Substitutions in a minibinder against an actinomycete N-acetyltransferase

The target was an N-acetyltransferase from Actinomycetes, possibly a single domain of the enzyme. Its binding site comprised a helix face and neighboring loops and strands.

Target sequence: MVQPILPPGFAVPPPLRDERFHLEPLTPAHNARDHAAWTTSIDHIRATPGFAGRAWPGIAASLEENESSLRRHEEDAAARRGFACAVLDAASGEYLGCVYFYPPRSAEFDVDARSWVRADWARLDALLHDIVRAWLGRCWPWRSPDYAVR

Starting 63-residue minibinder: MSAFERLIRLAEAAPESLPLDRPFRIRDAYEQRIGSRTYYFLIDDNGDRYQFDERGRKLFPLQ

Here is the predicted structure of the unmutated complex.
């Protein structure tokens, strides 16, 4: 059984709200926008630091399969096993990408963190990374995150 | 033997027989009941998670 990744009683931080990015918990309500965003950016996401060699994204999934992934993220967050967020443009509400905090892949880290943006918004990747890294240090209890540098 | 137990044994003994398009080395597995359905999840040594249906058939890698 996958164990919670937060200390007992640690309050889940509020979603990140920044000048450029508004994050919110990734849920099935995002399904259509999330699916459109990543299925048009597969090669780009696979080249994003932290995604090389991962199974996802692979061949494009159906909307039903994608909804199942998002439902698992919602359940994981409720159980404190992992946390995924949709990344929205603060001004327009445009769906830009995702951020994931999940169990570490090795003992030297205390969380596996990943983020991606759409191919047509690639210029925002480094900025999102910097803002998310600052958020990890400020608000989350993890002192040794595995979050690929940009 | 349950479908979940069969899936685990297959993943351990003959991972190439899984309906996956890539190598798989099992690290963890669990089942989860949601409503009337049970889902099976396998996690490989790269941290990739796959969801399978009640019969232990491949569905897809999770994001």
């Amino acid at each position: 059984m996958v164990q919670p990744i937060l200390p007992p009683g640690f309050a889940v931080p509020p979603p990140l709200r920044d000048e450029r990015f508004h994050l919110e918990p990734l849920t099935p309500a995002h399904n259509a926008r999330d699916h459109a965003a990543w299925t048009t950016s597969i090669d780009h996401i696979r080249a994003t630091p932290g995604f090389a060699g991962r199974a996802w994204p692979g061949i494009a999934a159906s909307l039903e399969e994608n909804e199942s992934s998002l439902r698992r993220h919602e359940e994981d967050a409720a159980a404190r096993r992992g946390f995924a967020c949709a990344v929205l443009d603060a001004a327009s509400g445009e769906y830009l990408g995702c951020v994931y905090f999940y169990p570490p892949r090795s003992a030297e880290f205390d969380v596996d963190a990943r983020s991606w943006v759409r191919a047509d918004w690639a210029r925002l990747d480094a900025l999102l990374h910097d803002i998310v890294r600052a958020w990890l240090g400020r608000c989350w209890p993890w002192r040794s995150p595995d979050y690929a540098v940009r | 033997m349950s479908a979940f137990e069969r899936l685990i044994r297959l993943a351990e003994a003959a991972p190439e027989s899984l309906p996956l398009d890539r190598p798989f080395r099992i690290r963890d597995a669990y089942e989860q009941r949601i409503g009337s359905r049970t889902y099976y999840f396998l996690i490989d040594d790269n941290g990739d998670r796959y969801q399978f249906d009640e019969r232990g058939r491949k569905l897809f890698p999770l994001q």

The target helix presented E65, S68, S69, R72, E75 and D76, mainly to the binder's strands. Nearby lay the target's G53–W56 loop and the strand bearing Y100. All structures and effects on binding described here were computed estimates, untested by experiment. Each mutant was made from the running best, initially the starting design.

1. R22Q shortened a binder loop arginine that hydrogen-bonded to the backbone of target G53 and R54 and rested against A55. Predicted affinity appeared far lower than the running best's. The mutant could not be placed reliably, suggesting that arginine's reach or charge helped secure this target loop.

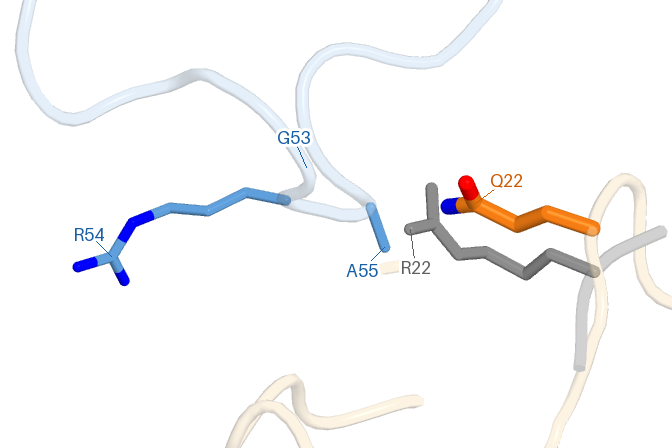
R22Q near target G53, R54 and A55, with the old side chain gray, the new one orange and target residues blue. Each close-up shows one of several predicted models, with close polar atoms joined by dashes; the text goes by what most predictions agree on, which may be fewer bonds.

2. Q51T replaced a third-strand glutamine hydrogen-bonded to target S68. Following the substitution, modeled binding was reduced. The threonine instead touched and hydrogen-bonded to target R72, while binder Q32 lost its bond to target E75. The new contacts apparently did not repay the losses.

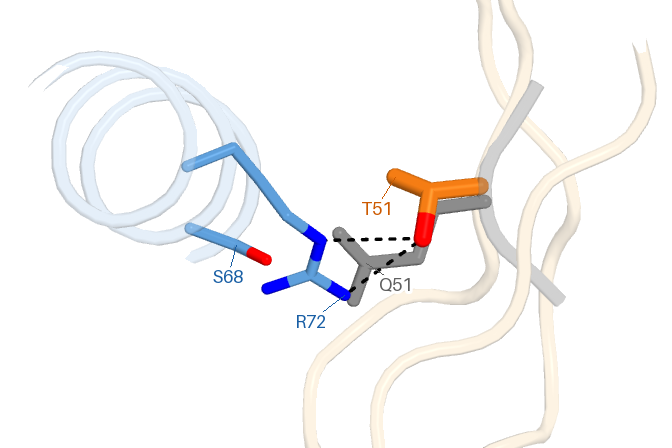
Q51T beside target S68 and R72.

3. Q32I/L62T/Q63P altered the first strand and the tail. Binder Q32 had hydrogen-bonded to target E75, and binder L62 had lain against target S69 and R72. Binder Q63 had touched target W56 and bonded to D34, N66, H73 and Y100. Binding was expected to be stronger, and this mutant became the running best. Isoleucine packed against target R72 and E75, threonine against S69, and proline against W56 and Y100. Both the threonine and the proline backbone hydrogen-bonded to target R72. Elsewhere, binder Y30 gained a bond to target D76 and binder I34 met target R71, although binder R22 loosened its hold and R49 lost a salt bridge to target D76. Better enclosure of target R72 may have outweighed the losses, but no substitution could be credited alone.

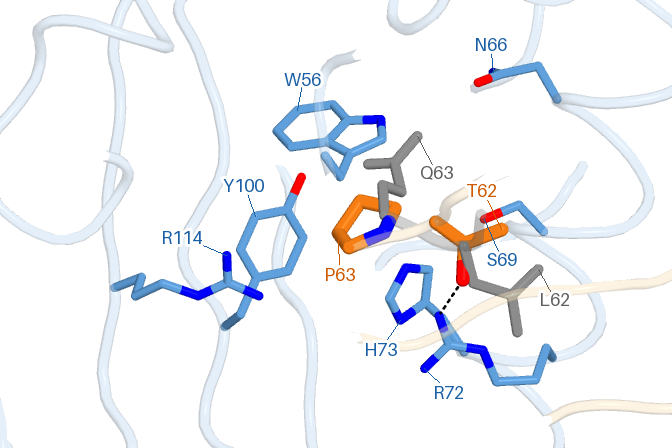
Q63P and L62T among target W56, S69, R72, H73 and Y100.

4. E54D shortened a binder loop glutamate near the like-charged target E64. With it in place, the binder was predicted to bind about equally well, and it was not retained. Aspartate remained near the same carboxylate, presumably leaving any repulsion unrelieved.

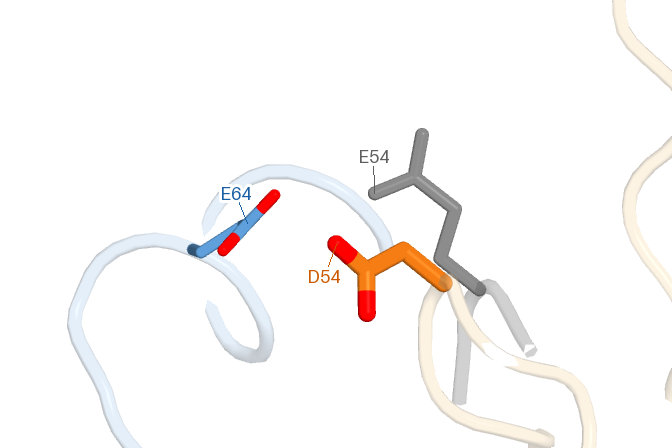
E54D near target E64.

5. D48P removed a third-strand aspartate that lay against target R54 and A55, forming a salt bridge with the former and a hydrogen bond to the latter's backbone. As modeled, the mutant bound far less strongly than the running best. No dependable pose emerged. Proline could not supply the charge and may also have distorted the strand.

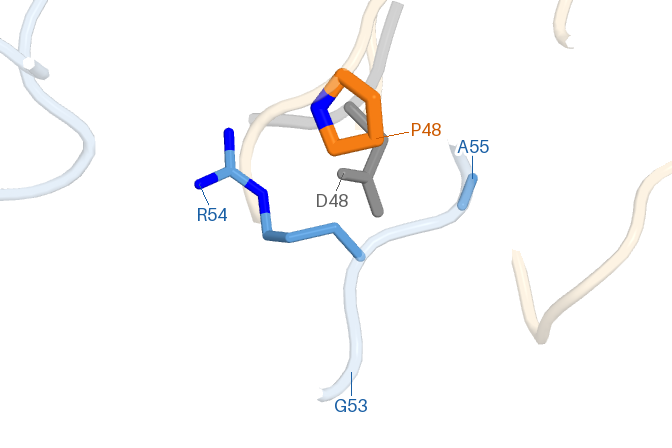
D48P with target G53, R54 and A55.

6. D28Y enlarged a first-strand residue that touched target M1. Computed affinity seemed about the same, and the running best stood. Tyrosine found no steady partner, implying that this contact with the target's terminus contributed little.

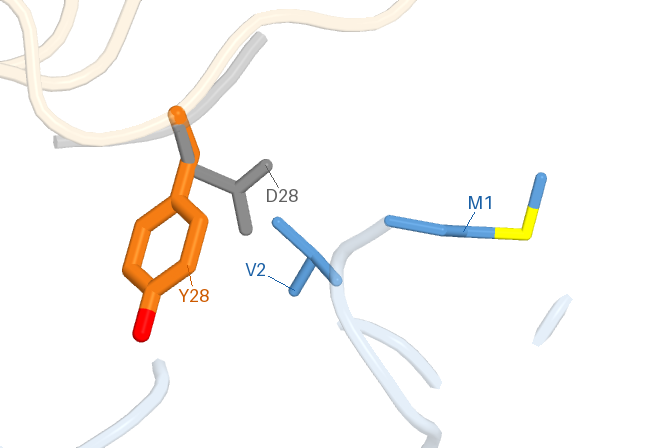
D28Y near target M1 and V2.

7. Q51L exchanged the amide that touched and hydrogen-bonded to target S68 for a hydrocarbon. Following this change, predicted binding was greatly reduced, and the binder's placement became uncertain. Together with Q51T, this suggested that the position needed both glutamine's length and its polar tip.

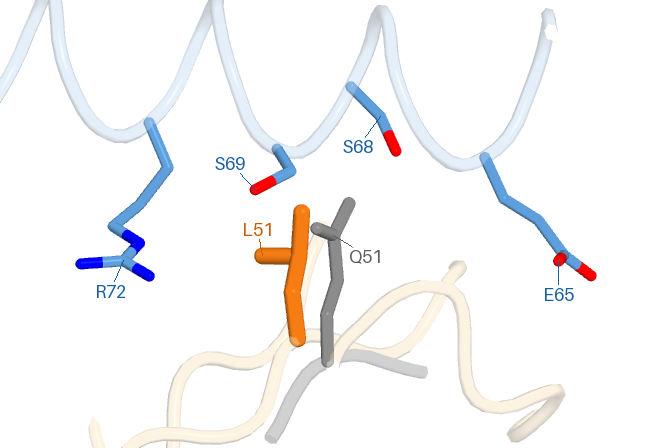
Q51L with target E65, S68, S69 and R72.

8. Y30F/Q51M/T62Q changed binder residues that hydrogen-bonded to target D76, S68 and R72, respectively. The tyrosine also lay against target V2, R72 and R81. Binding was expected to be far weaker than the running best's. No well-defined complex resulted. Phenylalanine and methionine lacked the original hydrogen-bonding groups, a possible cause, though individual effects were not separable.

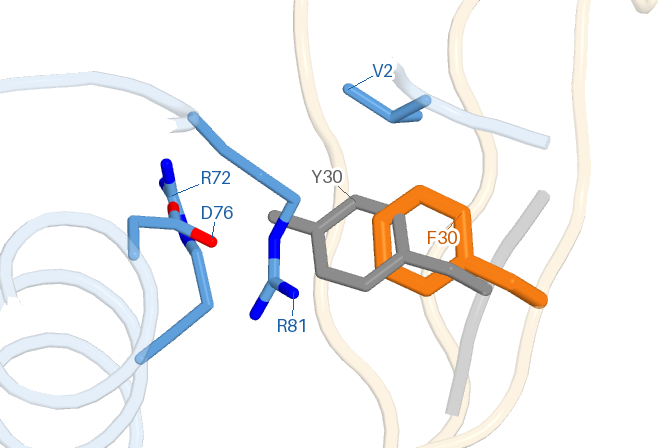
Y30F with target V2, R72, D76 and R81.

9. F41Y/R49Y/P63Q altered the binder around target R72. The phenylalanine had packed against it, the arginine against it and target Y102, and the proline had bonded to it through the backbone while touching target W56 and Y100. With these substitutions, the binder was predicted to bind far worse. No trustworthy pose was available to show which was responsible.

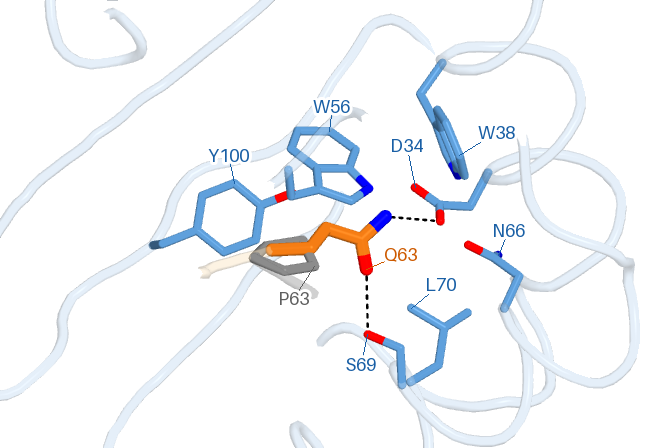
P63Q with target D34, W56, N66 and Y100.

10. F41W/Q51T/T62V enlarged the ring against target R72 and replaced hydrogen-bond partners of target S68 and R72. The mutant was computed to bind much less strongly, and its position was unresolved. Q51T had already been unfavorable in the starting design, and tryptophan's bulk or valine's lack of a hydroxyl may have added to the cost.

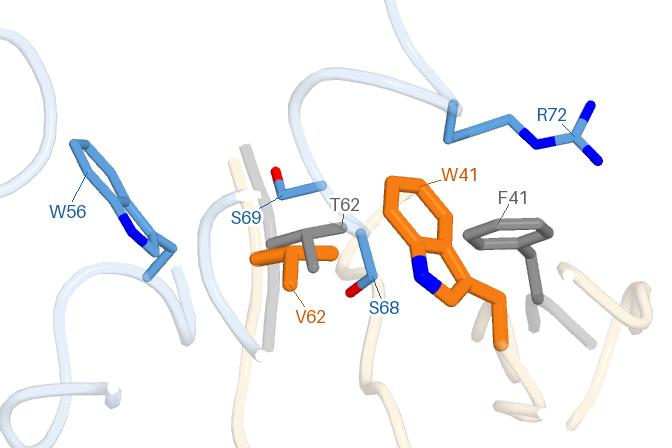
T62V and F41W with target W56, S68, S69 and R72.

11. D28I/D48W/Q51N replaced the binder's contact with target M1, its salt-bridge partner for target R54 and its hydrogen-bond partner for target S68. Modeled affinity appeared far lower, with no reliable binding geometry. Loss of the carboxylate at binder position 48, shared with D48P, was a plausible but unisolated cause.

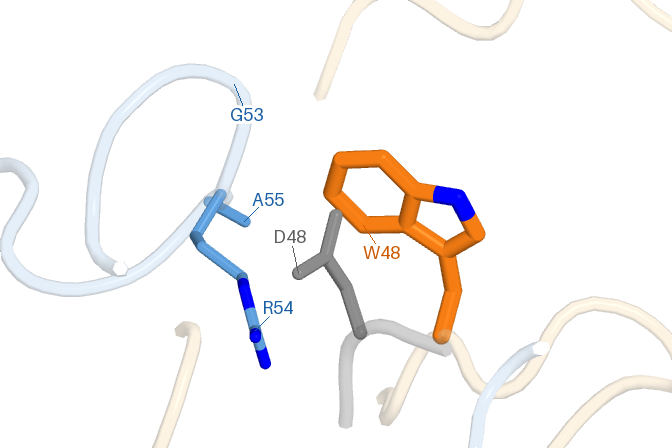
D48W with target G53, R54 and A55.

12. D28E lengthened the acidic side chain touching target M1. Following the substitution, predicted binding was essentially unaltered, and aspartate was kept. Glutamate hydrogen-bonded to the backbone of target V2, perhaps gaining little because a chain terminus is often mobile and well hydrated.

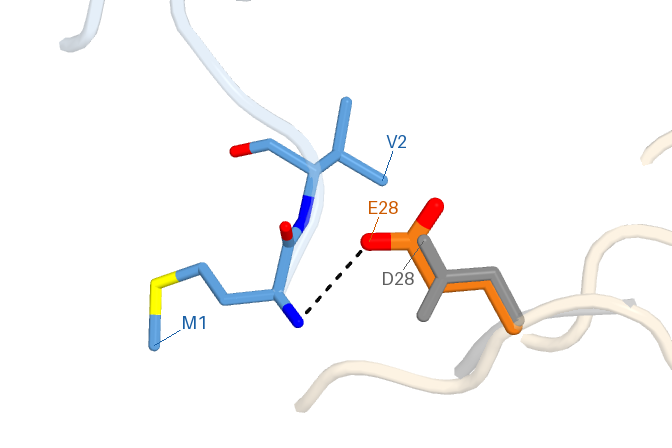
D28E beside target M1 and V2.

13. R22A/R49G/F60Q replaced three large binder side chains. The first now only grazed target G53, the second lay against target R72 and Y102, and the third against target E65. Binding was expected to be much weaker than the running best's. The mutant had no settled pose. Lost packing or a glycine-loosened strand could have contributed.

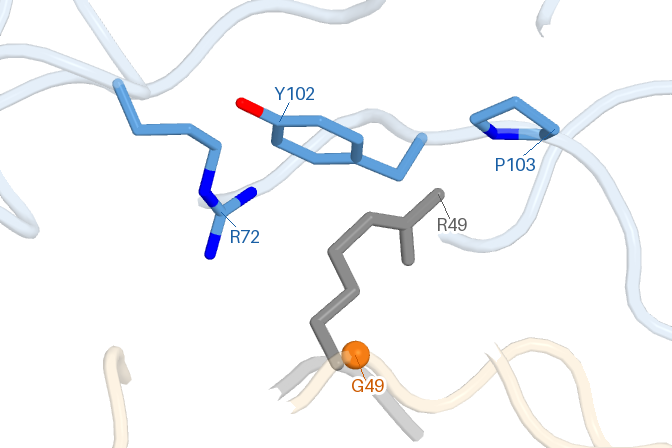
R49G with target R72, Y102 and P103.

14. R49Y alone replaced the third-strand arginine that touched target Y102 and held its positive charge close to target R72. With tyrosine in place, the binder was predicted to bind better and became the running best. The ring kept both contacts, probably preserving the packing while removing repulsion. Binder R22 regained contact with target A55, and binder N46 bonded to target R105. The loss in mutant 9 thus seemed to involve F41Y, P63Q or the combination.

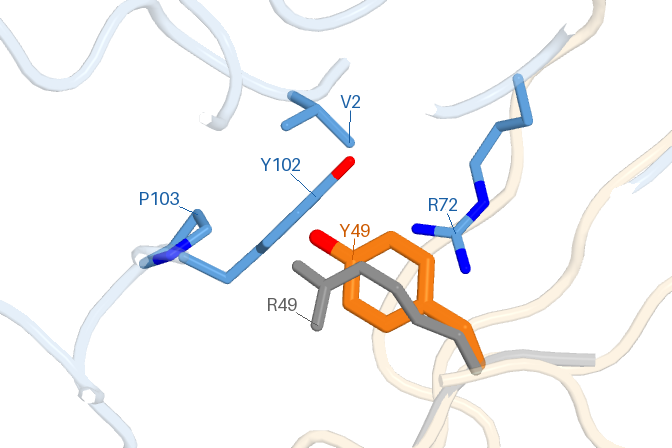
R49Y among target V2, R72, Y102 and P103.

15. R22I/R37N/F41Q changed the arginine bonded to the backbone of target G53 and R54, another arginine without steady target contact, and the phenylalanine against target R72. Following these substitutions, computed binding was reduced. Glutamine still touched target R72, but isoleucine and asparagine made no lasting contact, and binder N46 lost its bond to target R105. A weaker grip on the target's loops was one possible explanation.

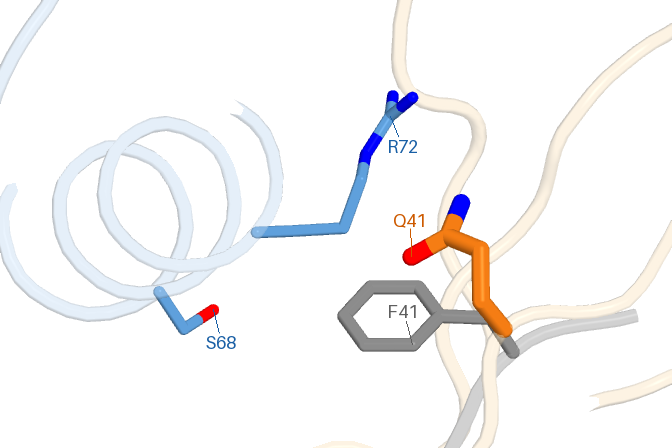
F41Q beside target S68 and R72.

16. R37K/Y49A/P63M altered that same noncontacting arginine, the tyrosine against target R72 and Y102, and the proline against target W56 and Y100. Binding was expected to be far weaker. No credible arrangement emerged. Losing either ring seemed a likelier cause than the conservative change to lysine.

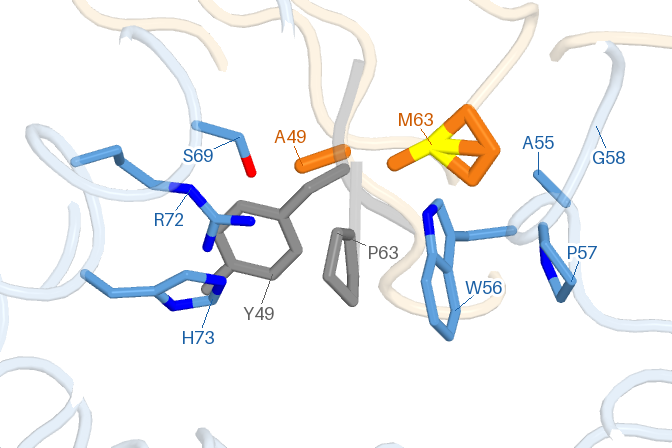
P63M and Y49A with target A55, W56, S69, R72 and H73.

17. I34L/Y49F/Q51H changed the isoleucine against target R71 and E75, the tyrosine against target R72 and Y102, and the glutamine against target S68. So modified, the binder was predicted to bind worse. Phenylalanine kept both partners, but leucine retained only target R71, histidine scarcely reached target S68, and binder R22 left target A55. Several small packing losses may have accumulated.

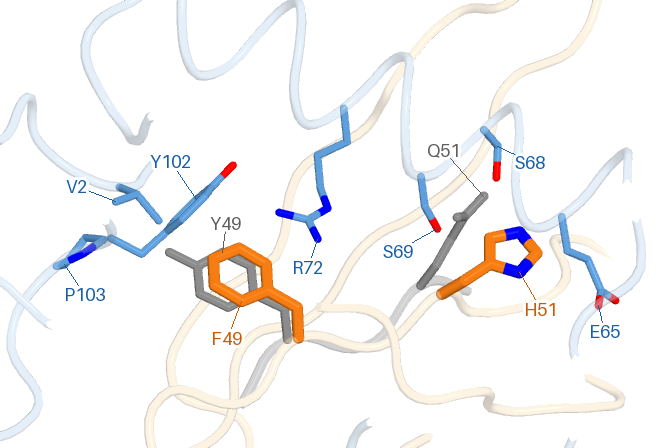
Y49F and Q51H with target E65, S68, R72 and Y102.

18. Y39L/F60L/P63S removed binder rings that rested, respectively, on target S68, on E65, and on W56 and Y100. As modeled, the mutant bound far less strongly than the running best. Its placement was uncertain, possibly because the smaller side chains covered too little of the site.

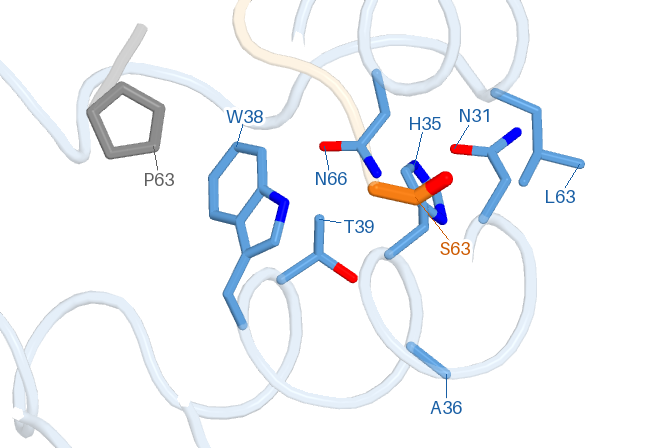
P63S with target N31, H35, W38 and N66.

The best design overall was mutant 14, carrying Q32I/R49Y/L62T/Q63P. It had a confidently modeled interface and was predicted to bind far better than the starting design.

Final sequence: MSAFERLIRLAEAAPESLPLDRPFRIRDAYEIRIGSRTYYFLIDDNGDYYQFDERGRKLFPTP

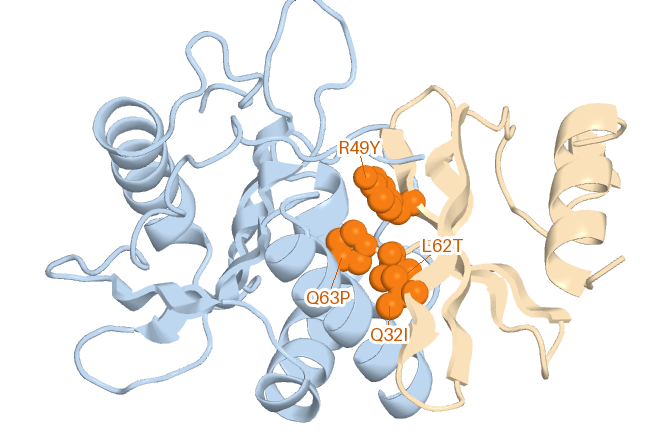
The final complex, with the target pale blue, the binder pale orange and side chains differing from the start as orange spheres.

The predictions favored surrounding target R72 with uncharged binder groups: aromatic rings at 30, 41 and 49, isoleucine at 32, and hydrogen bonds from T62 and the P63 backbone. The proline ring also met target W56 and Y100. Of these choices, only tyrosine over arginine at 49 was tested alone, and it argued against placing positive charge there.

The predictions also favored keeping binder R22 and the acidic D48 against the target's G53–A55 loop, and the long, polar binder Q51 against target S68. Binder I34, Y39 and F60 extended the packing along the target helix, although their separate contributions were unknown. Binder positions 28 and 54 tolerated the substitutions tried without predicted benefit. The changes to avoid, on this computed evidence, were shortening R22, replacing D48 or Q51, and stripping several of the binder's interface rings at once.